# Designing a nanobody against a RelE/StbE family toxin

Our target is a type II toxin-antitoxin system mRNA interferase toxin of the RelE/StbE family, from Candidatus Uhrbacteria.

Target sequence: MMSVLQFTQHALNDLEVIPKNIAQRIVLKLEFYLSTNNPMRFAKALSGPLQGFSRFRIGDYRVIFEQNASGKIVIYTILRIKHRREIYE

Starting nanobody, numbered sequentially along its chain: QVQLVESGGGLVQAGGSLRLSCAASGYTDRIAYVGWFRQAPGKEREGVAAMSLFAGRTLYADSVKGRFTISRDKGKNTVYLQMDSLKPEDTATYYCAAALLGGGRDPFSQWGQGTQVTVSS

Computed backbone of the complex, before any changes:
Amino acid sequence: MMSVLQFTQHALNDLEVIPKNIAQRIVLKLEFYLSTNNPMRFAKALSGPLQGFSRFRIGDYRVIFEQNASGKIVIYTILRIKHRREIYE
Amino acid sequence: QVQLVESGGGLVQAGGSLRLSCAASGYTDRIAYVGWFRQAPGKEREGVAAMSLFAGRTLYADSVKGRFTISRDKGKNTVYLQMDSLKPEDTATYYCAAALLGGGRDPFSQWGQGTQVTVSS
Repeated sequence: MMSVLQFTQHALNDLEVIPKNIAQRIVLKLEFYLSTNNPMRFAKALSGPLQGFSRFRIGDYRVIFEQNASGKIVIYTILRIKHRREIYE
Repeated sequence: QVQLVESGGGLVQAGGSLRLSCAASGYTDRIAYVGWFRQAPGKEREGVAAMSLFAGRTLYADSVKGRFTISRDKGKNTVYLQMDSLKPEDTATYYCAAALLGGGRDPFSQWGQGTQVTVSS
């Protein structure tokens, strides 16, 4: 089974405002999670208006994503990358 | 606006080896993954191997694990598929494909023309 990482344009814009070395560490950590047998073990499911989405916690950042399967590929689509100070939920 | 060109296909005896190349050109800095797919006549196209160009993480279909190795030439925007211990069931057209940043739910949107691999018994 192949797990791939994708980003929405909003998530790419979020990365652009993060210092480059930190953004690189976030992406490397995401790829590490996807290399494991169960990436969702590192995630927390979100509720309420965000039901169906999950988040990873990487340092001071929260990474909001959804998981979809397309045949034999599992796609982790990063929706937002927010600093913990920006979390309102 | 990424162009992908495969090469290295051919006819090989069972148990033999081939090395496929996928050269990328154009706006290659938007590539997140490069992958190899294959399609035999009358069958669905299937993923064979892929590599993350961010972290170097490699992915393989179970049917090729231990026999195929995906790798990258950092200086030439080229990704390789080393295929060892080839079997007749590996016979297919092999396609290089790229997943671009911002591709949404269809991760592989850029495709090469394909190169034929034929493994004789």

Every structure and binding change here is a computational prediction, unconfirmed by measurement.

## The binder loops facing target Glu31 and Gln6

We begin with glutamine in place of Ser52 and serine in place of Pro107, and the model expects binding to fall. Originally, Ser52 in CDR2 hydrogen-bonds to target Glu31, while Pro107 in CDR3 meets target Gln6 and Ile75. The variant cannot be placed reliably, so we cannot blame either mutation.

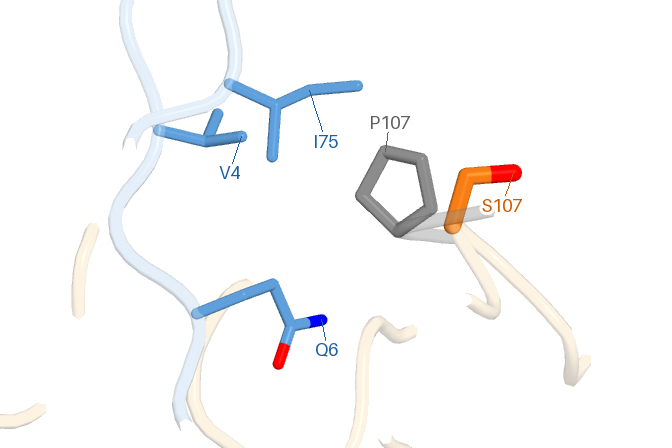
Serine (orange) in place of Pro107 (gray), overlaid on the earlier pose, with target Val4, Gln6 and Ile75 (blue). Throughout, dashed lines are the polar contacts of just the one model drawn; the text goes by what most predictions agree on, which may be fewer bonds.

Next come methionine in place of Val34 and asparagine in place of Asp106. Against the starting design, the predicted outcome is a gain, making this the current lead. Neither position touches the target steadily, before or after, so the cause is unclear. Nearby, a backbone hydrogen bond to target Gln6 shifts from binder Pro107 to Gly102.

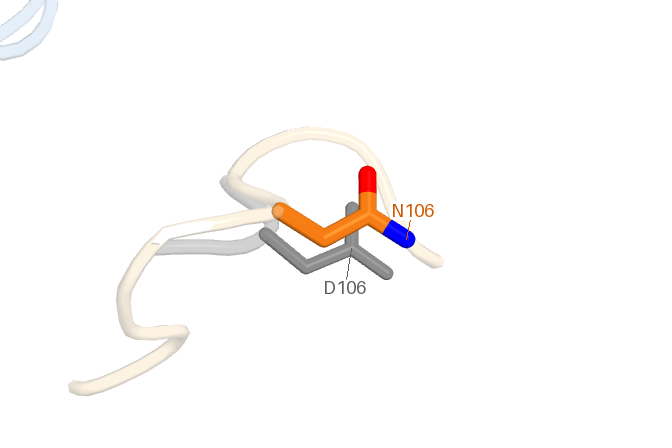
Asparagine in place of Asp106, with no target residue close enough to draw.

If we put glycine in place of Arg57 and arginine in place of Gly102, the current lead is predicted to remain the far better binder. Arg57 forms a salt bridge with target Glu31 and rests against Leu34 and Ser35. Glycine can supply no such side chain, but with two mutations and no dependable pose, that explanation is tentative.

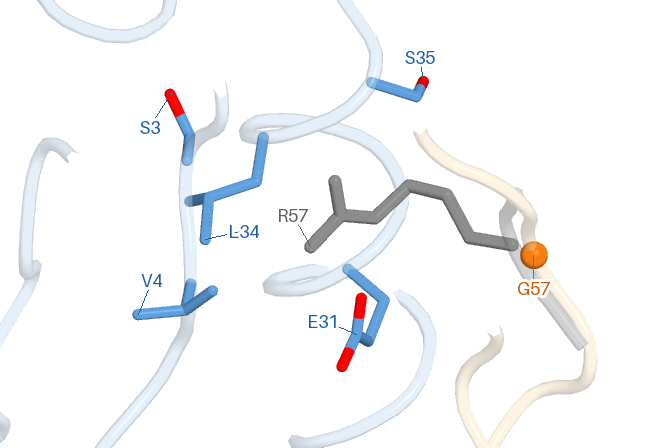
Glycine in place of Arg57, overlaid on the earlier pose, with target Ser3, Glu31, Leu34 and Ser35.

## CDR3 along the target's strands

For glycine in place of Ala99, the computed call is a loss. Alanine only grazes target Gln6, and glycine makes no lasting contact. Binder Gly102 also loses its hydrogen bond, and Pro107 trades target Val4 and Gln6 for Ile73. Perhaps alanine helps hold the loop's shape.

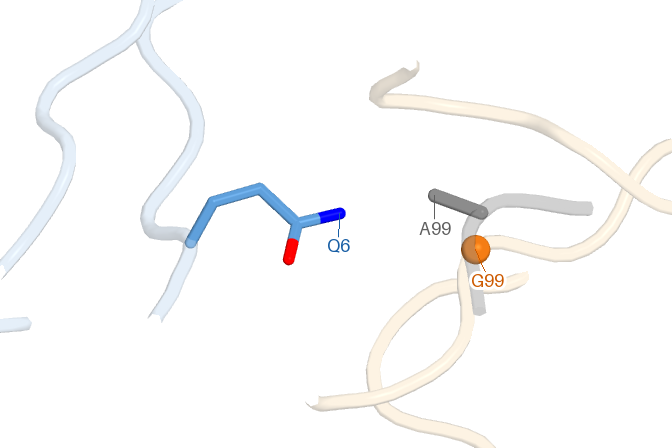
Glycine in place of Ala99, with target Gln6.

With asparagine in place of Arg105, predicted affinity holds about steady, and we keep the current lead. Arginine leans on target Asn68, whereas asparagine just brushes Asn68, Ser70, Ile75 and Thr77. The positive charge seems dispensable.

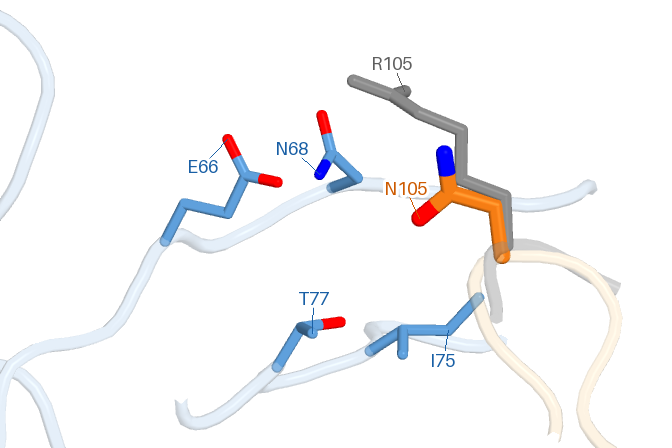
Asparagine in place of Arg105, with target Glu66, Asn68, Ile75 and Thr77.

## The target's helix and neighboring strands

Now, with asparagine in place of Ser52 and tyrosine in place of Phe54, modelled binding stays roughly where it is, and neither is kept. Asparagine preserves the hydrogen bond to target Glu31. The ring at 54 stays on target Val27 while exchanging Glu31 for Leu28, and binder Leu101 leaves target Phe7 and Leu12. These shifts may cancel.

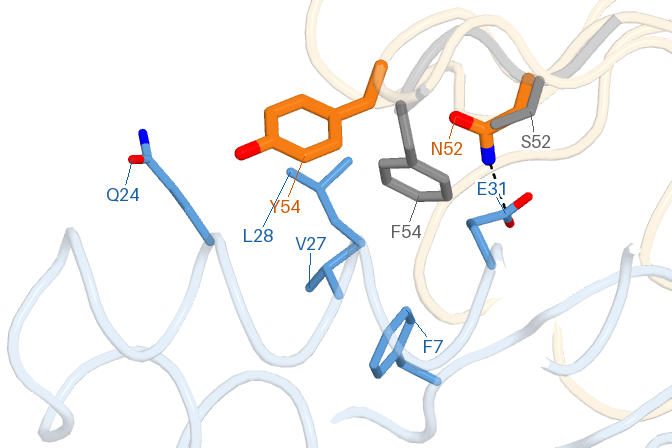
Tyrosine in place of Phe54 and asparagine in place of Ser52, with target Val27, Leu28 and Glu31.

For glycine in place of Pro107, the model expects binding to fall. Proline's ring sits against target Val4, Gln6 and Ile75, while glycine offers only a backbone hydrogen bond to Gln6. Losing that nonpolar surface and stiffness plausibly outweighs the contacts gained elsewhere.

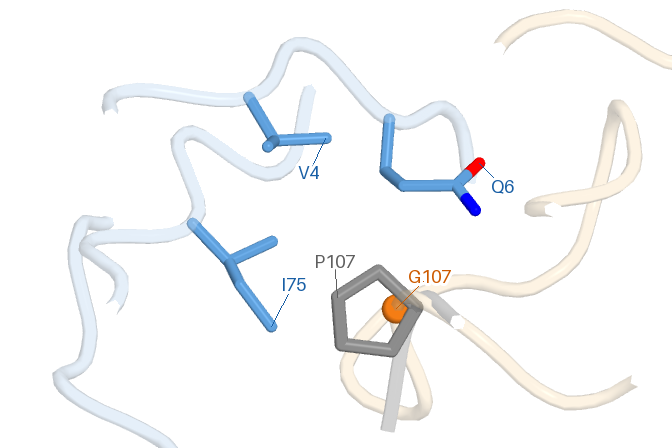
Glycine in place of Pro107, with target Val4, Gln6 and Ile75.

Take asparagine in place of Tyr33 and tyrosine in place of Arg57. Compared with the current lead, the predicted outcome is a large loss. Both original residues hydrogen-bond to target Glu31 and to the target's backbone, Tyr33 at Leu5 and Arg57 at Ser3. We may be removing two anchors, though the variant's pose is too uncertain to tell.

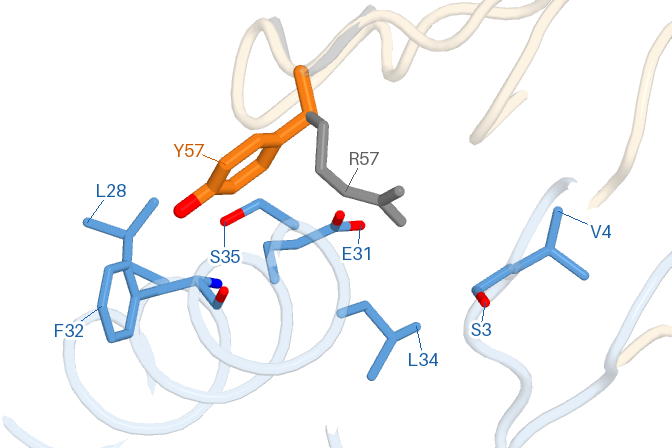
Tyrosine in place of Arg57, overlaid on the earlier pose, with target Ser3, Glu31, Leu34 and Ser35.

If we pair tyrosine in place of Arg57 with glutamine in place of Gly104, the current lead is expected to bind far better than the variant. Again no trustworthy pose emerges. Gly104 only skims target Gln6 and Ile75, so the missing arginine charge is the recurring suspect, although no design isolates it.

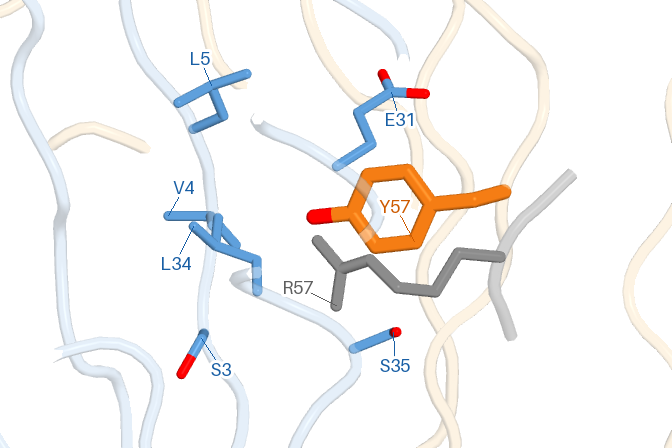
Tyrosine in place of Arg57, with target Ser3, Leu5, Glu31, Leu34 and Ser35.

For tryptophan in place of Phe108, the computed call is a loss. Phenylalanine rests on target Ile73, but tryptophan only grazes Ile73 and Val4, and binder Pro107 loses Val4. The larger ring apparently fits this hydrophobic patch less well.

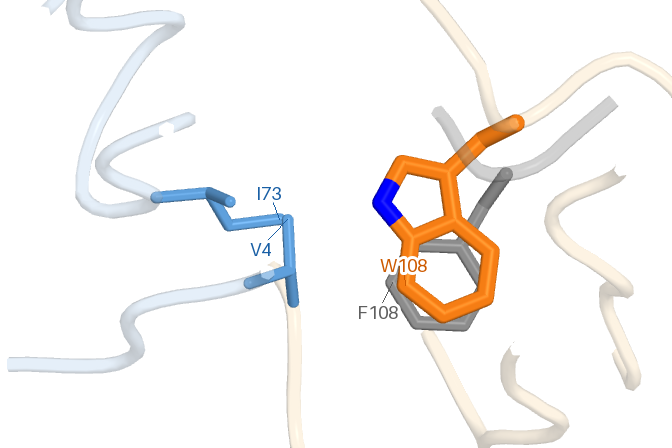
Tryptophan in place of Phe108, with target Val4 and Ile73.

With serine in place of Ala55 and tyrosine in place of Gly102, predicted affinity rises sharply, and both join the current lead. Serine keeps alanine's contact with target Glu31 and adds a hydrogen bond. Tyrosine trades glycine's bond to target Gln6 for packing against Phe7 and Thr8, while binder Leu101 pairs backbones with Phe7. Either mutation, or both, could be responsible.

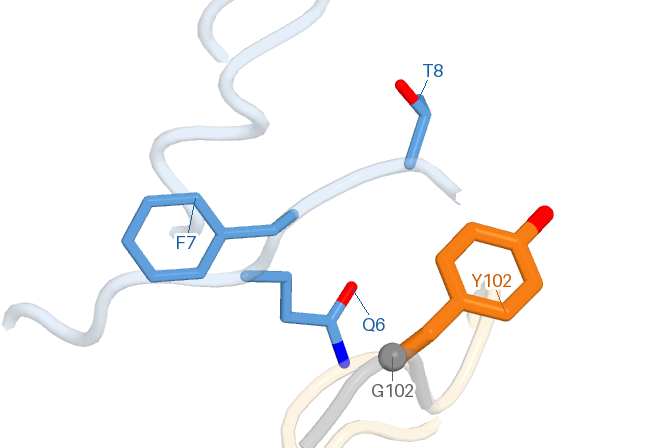
Tyrosine in place of Gly102, with target Gln6, Phe7 and Thr8.

When it comes to leucine in place of Pro107, modelled binding gets far worse. Leucine keeps target Val4 and Ile73 but exchanges Ile75 for Gln6, and binder Phe108 loses Ile73. Being hydrophobic seems insufficient here, and proline's compact ring probably matters.

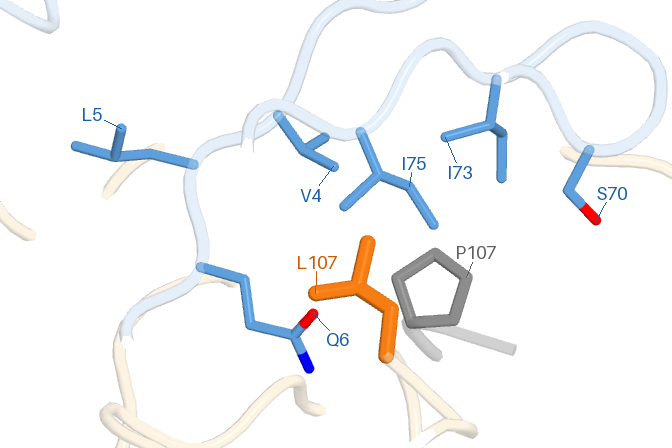
Leucine in place of Pro107, with target Val4, Gln6, Ile73 and Ile75.

## Around target Gln6, Phe7 and the helix face

For tyrosine in place of Gly103 and tryptophan in place of Phe108, the model expects binding to fall steeply. Where glycine hardly reaches target Gln6, tyrosine contacts Gln6, Thr8 and Thr77 and pairs backbones with Phe7. Position 108 moves from target Ile73 to Val4. Tryptophan is already unfavorable alone, but these contacts do not explain so large a drop.

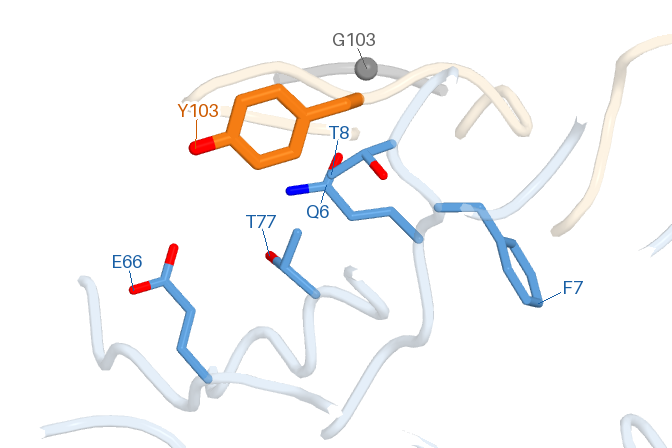
Tyrosine in place of Gly103, the old binder overlaid on the new pose, with target Gln6, Phe7, Thr8 and Thr77.

Consider threonine in place of Ser55. Against the current lead, the predicted outcome is a large loss. Threonine retains the hydrogen bond to target Glu31 and adds contact with Leu28, but binder Arg57 loses its bond to target Ser3. Possibly the extra methyl group nudges CDR2 out of position.

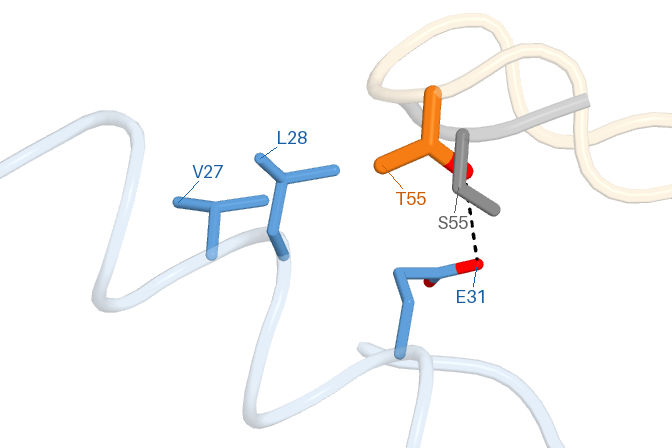
Threonine in place of Ser55, with target Val27, Leu28 and Glu31.

If we put serine in place of Gly103, the current lead is predicted to be outperformed, so we carry serine forward. A faint contact with target Gln6 becomes a backbone hydrogen bond, and binder Leu101 regains target Leu12. A small side chain may settle the loop without crowding it.

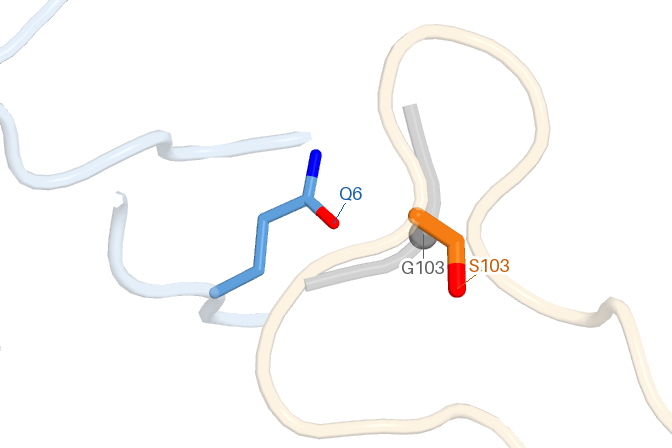
Serine in place of Gly103, with target Gln6.

For glycine in place of Tyr102 and alanine in place of Pro107, the computed call is a loss. Tyrosine's packing on target Gln6, Phe7 and Thr8 gives way to a backbone bond with Phe7. Alanine keeps target Ile75 but loses Val4. That fits a preference for proline, although either mutation may contribute.

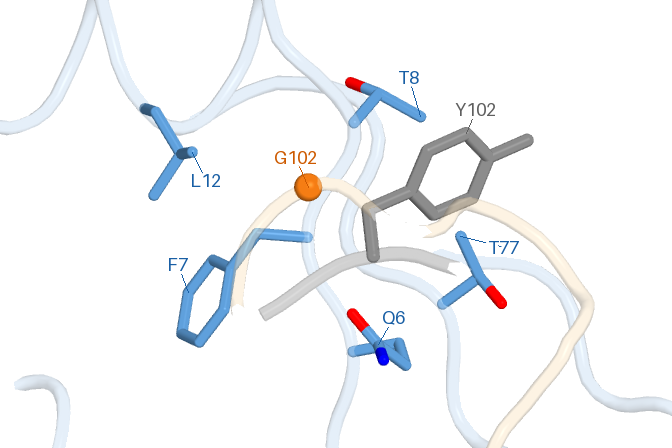
Glycine in place of Tyr102, with target Gln6, Phe7 and Thr8.

With isoleucine in place of Phe54, predicted affinity falls. Phenylalanine spans target Leu5, Phe7, Val27 and Glu31, whereas isoleucine reaches only Val27. Binder Ser103 also loses its bond to target Gln6. Reduced coverage may contribute, at least with the rest of the binder unchanged.

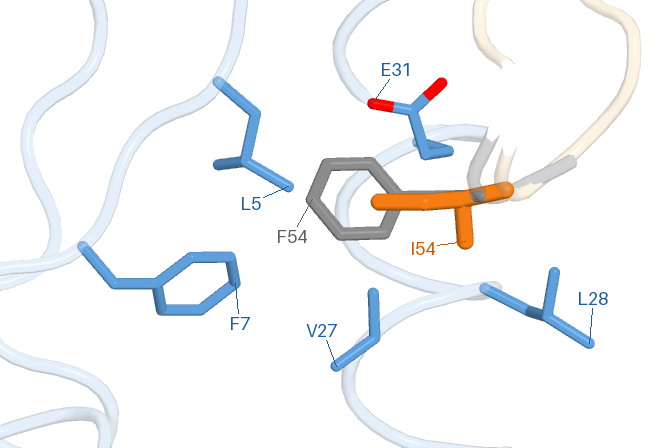
Isoleucine in place of Phe54, with target Leu5, Phe7, Val27 and Glu31.

Now, with leucine in place of Phe54 and glycine in place of Tyr102, modelled binding stays about level, and the current lead stands. Leucine also reaches only target Val27. Glycine gives up tyrosine's packing but makes backbone bonds to target Gln6 and Phe7, and binder Arg57 and Leu100 gain hydrogen bonds. These may compensate, so neither ring looks indispensable.

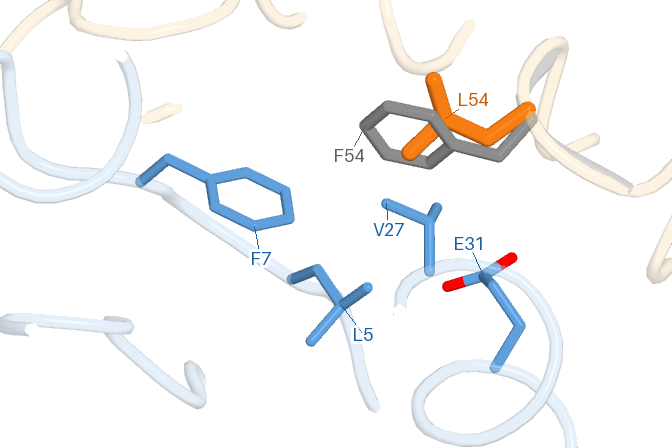
Leucine in place of Phe54, with target Leu5, Phe7, Val27 and Glu31.

## The whole interface

The best design overall carries Met34, Ser55, Tyr102, Ser103 and Asn106. It is predicted to bind far better than the start, with a confidently modelled interface.

Final sequence: QVQLVESGGGLVQAGGSLRLSCAASGYTDRIAYMGWFRQAPGKEREGVAAMSLFSGRTLYADSVKGRFTISRDKGKNTVYLQMDSLKPEDTATYYCAAALLYSGRNPFSQWGQGTQVTVSS

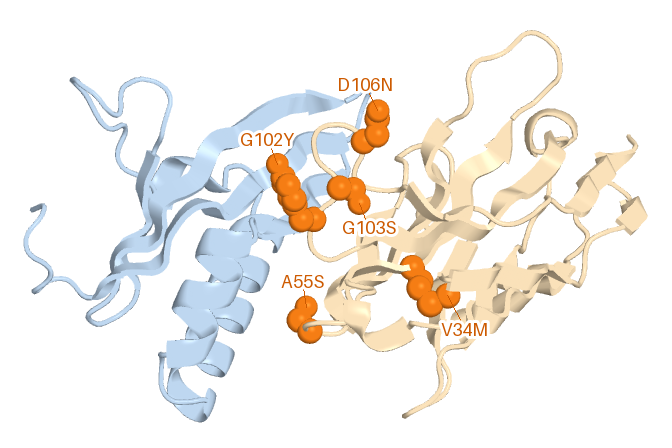
The final complex, with the target pale blue, the binder pale orange and side chains that differ from the start as orange spheres.

So what does this target want? The predictions favor surrounding target Glu31 with hydrogen-bond donors and a positive charge, here binder Tyr33, Ser52, Ser55 and Arg57. Beside them, they favor a broad hydrophobic side chain such as Phe54 against target Val27.

Along target Gln6 and Phe7, they favor backbone hydrogen bonds from binder residues 101 to 104, with a small serine at 103 and room for tyrosine at 102. The target's hydrophobic patch of Val4, Ile73 and Ile75 is best served by binder Pro107 and Phe108.

The predictions argue against replacing Pro107, and against tryptophan at 108, threonine at 55 or isoleucine at 54. Replacing Arg57 or Tyr33, or putting tyrosine at 103, also looks risky, though that evidence comes only from paired mutations. Extra contacts alone do not guarantee better predicted binding.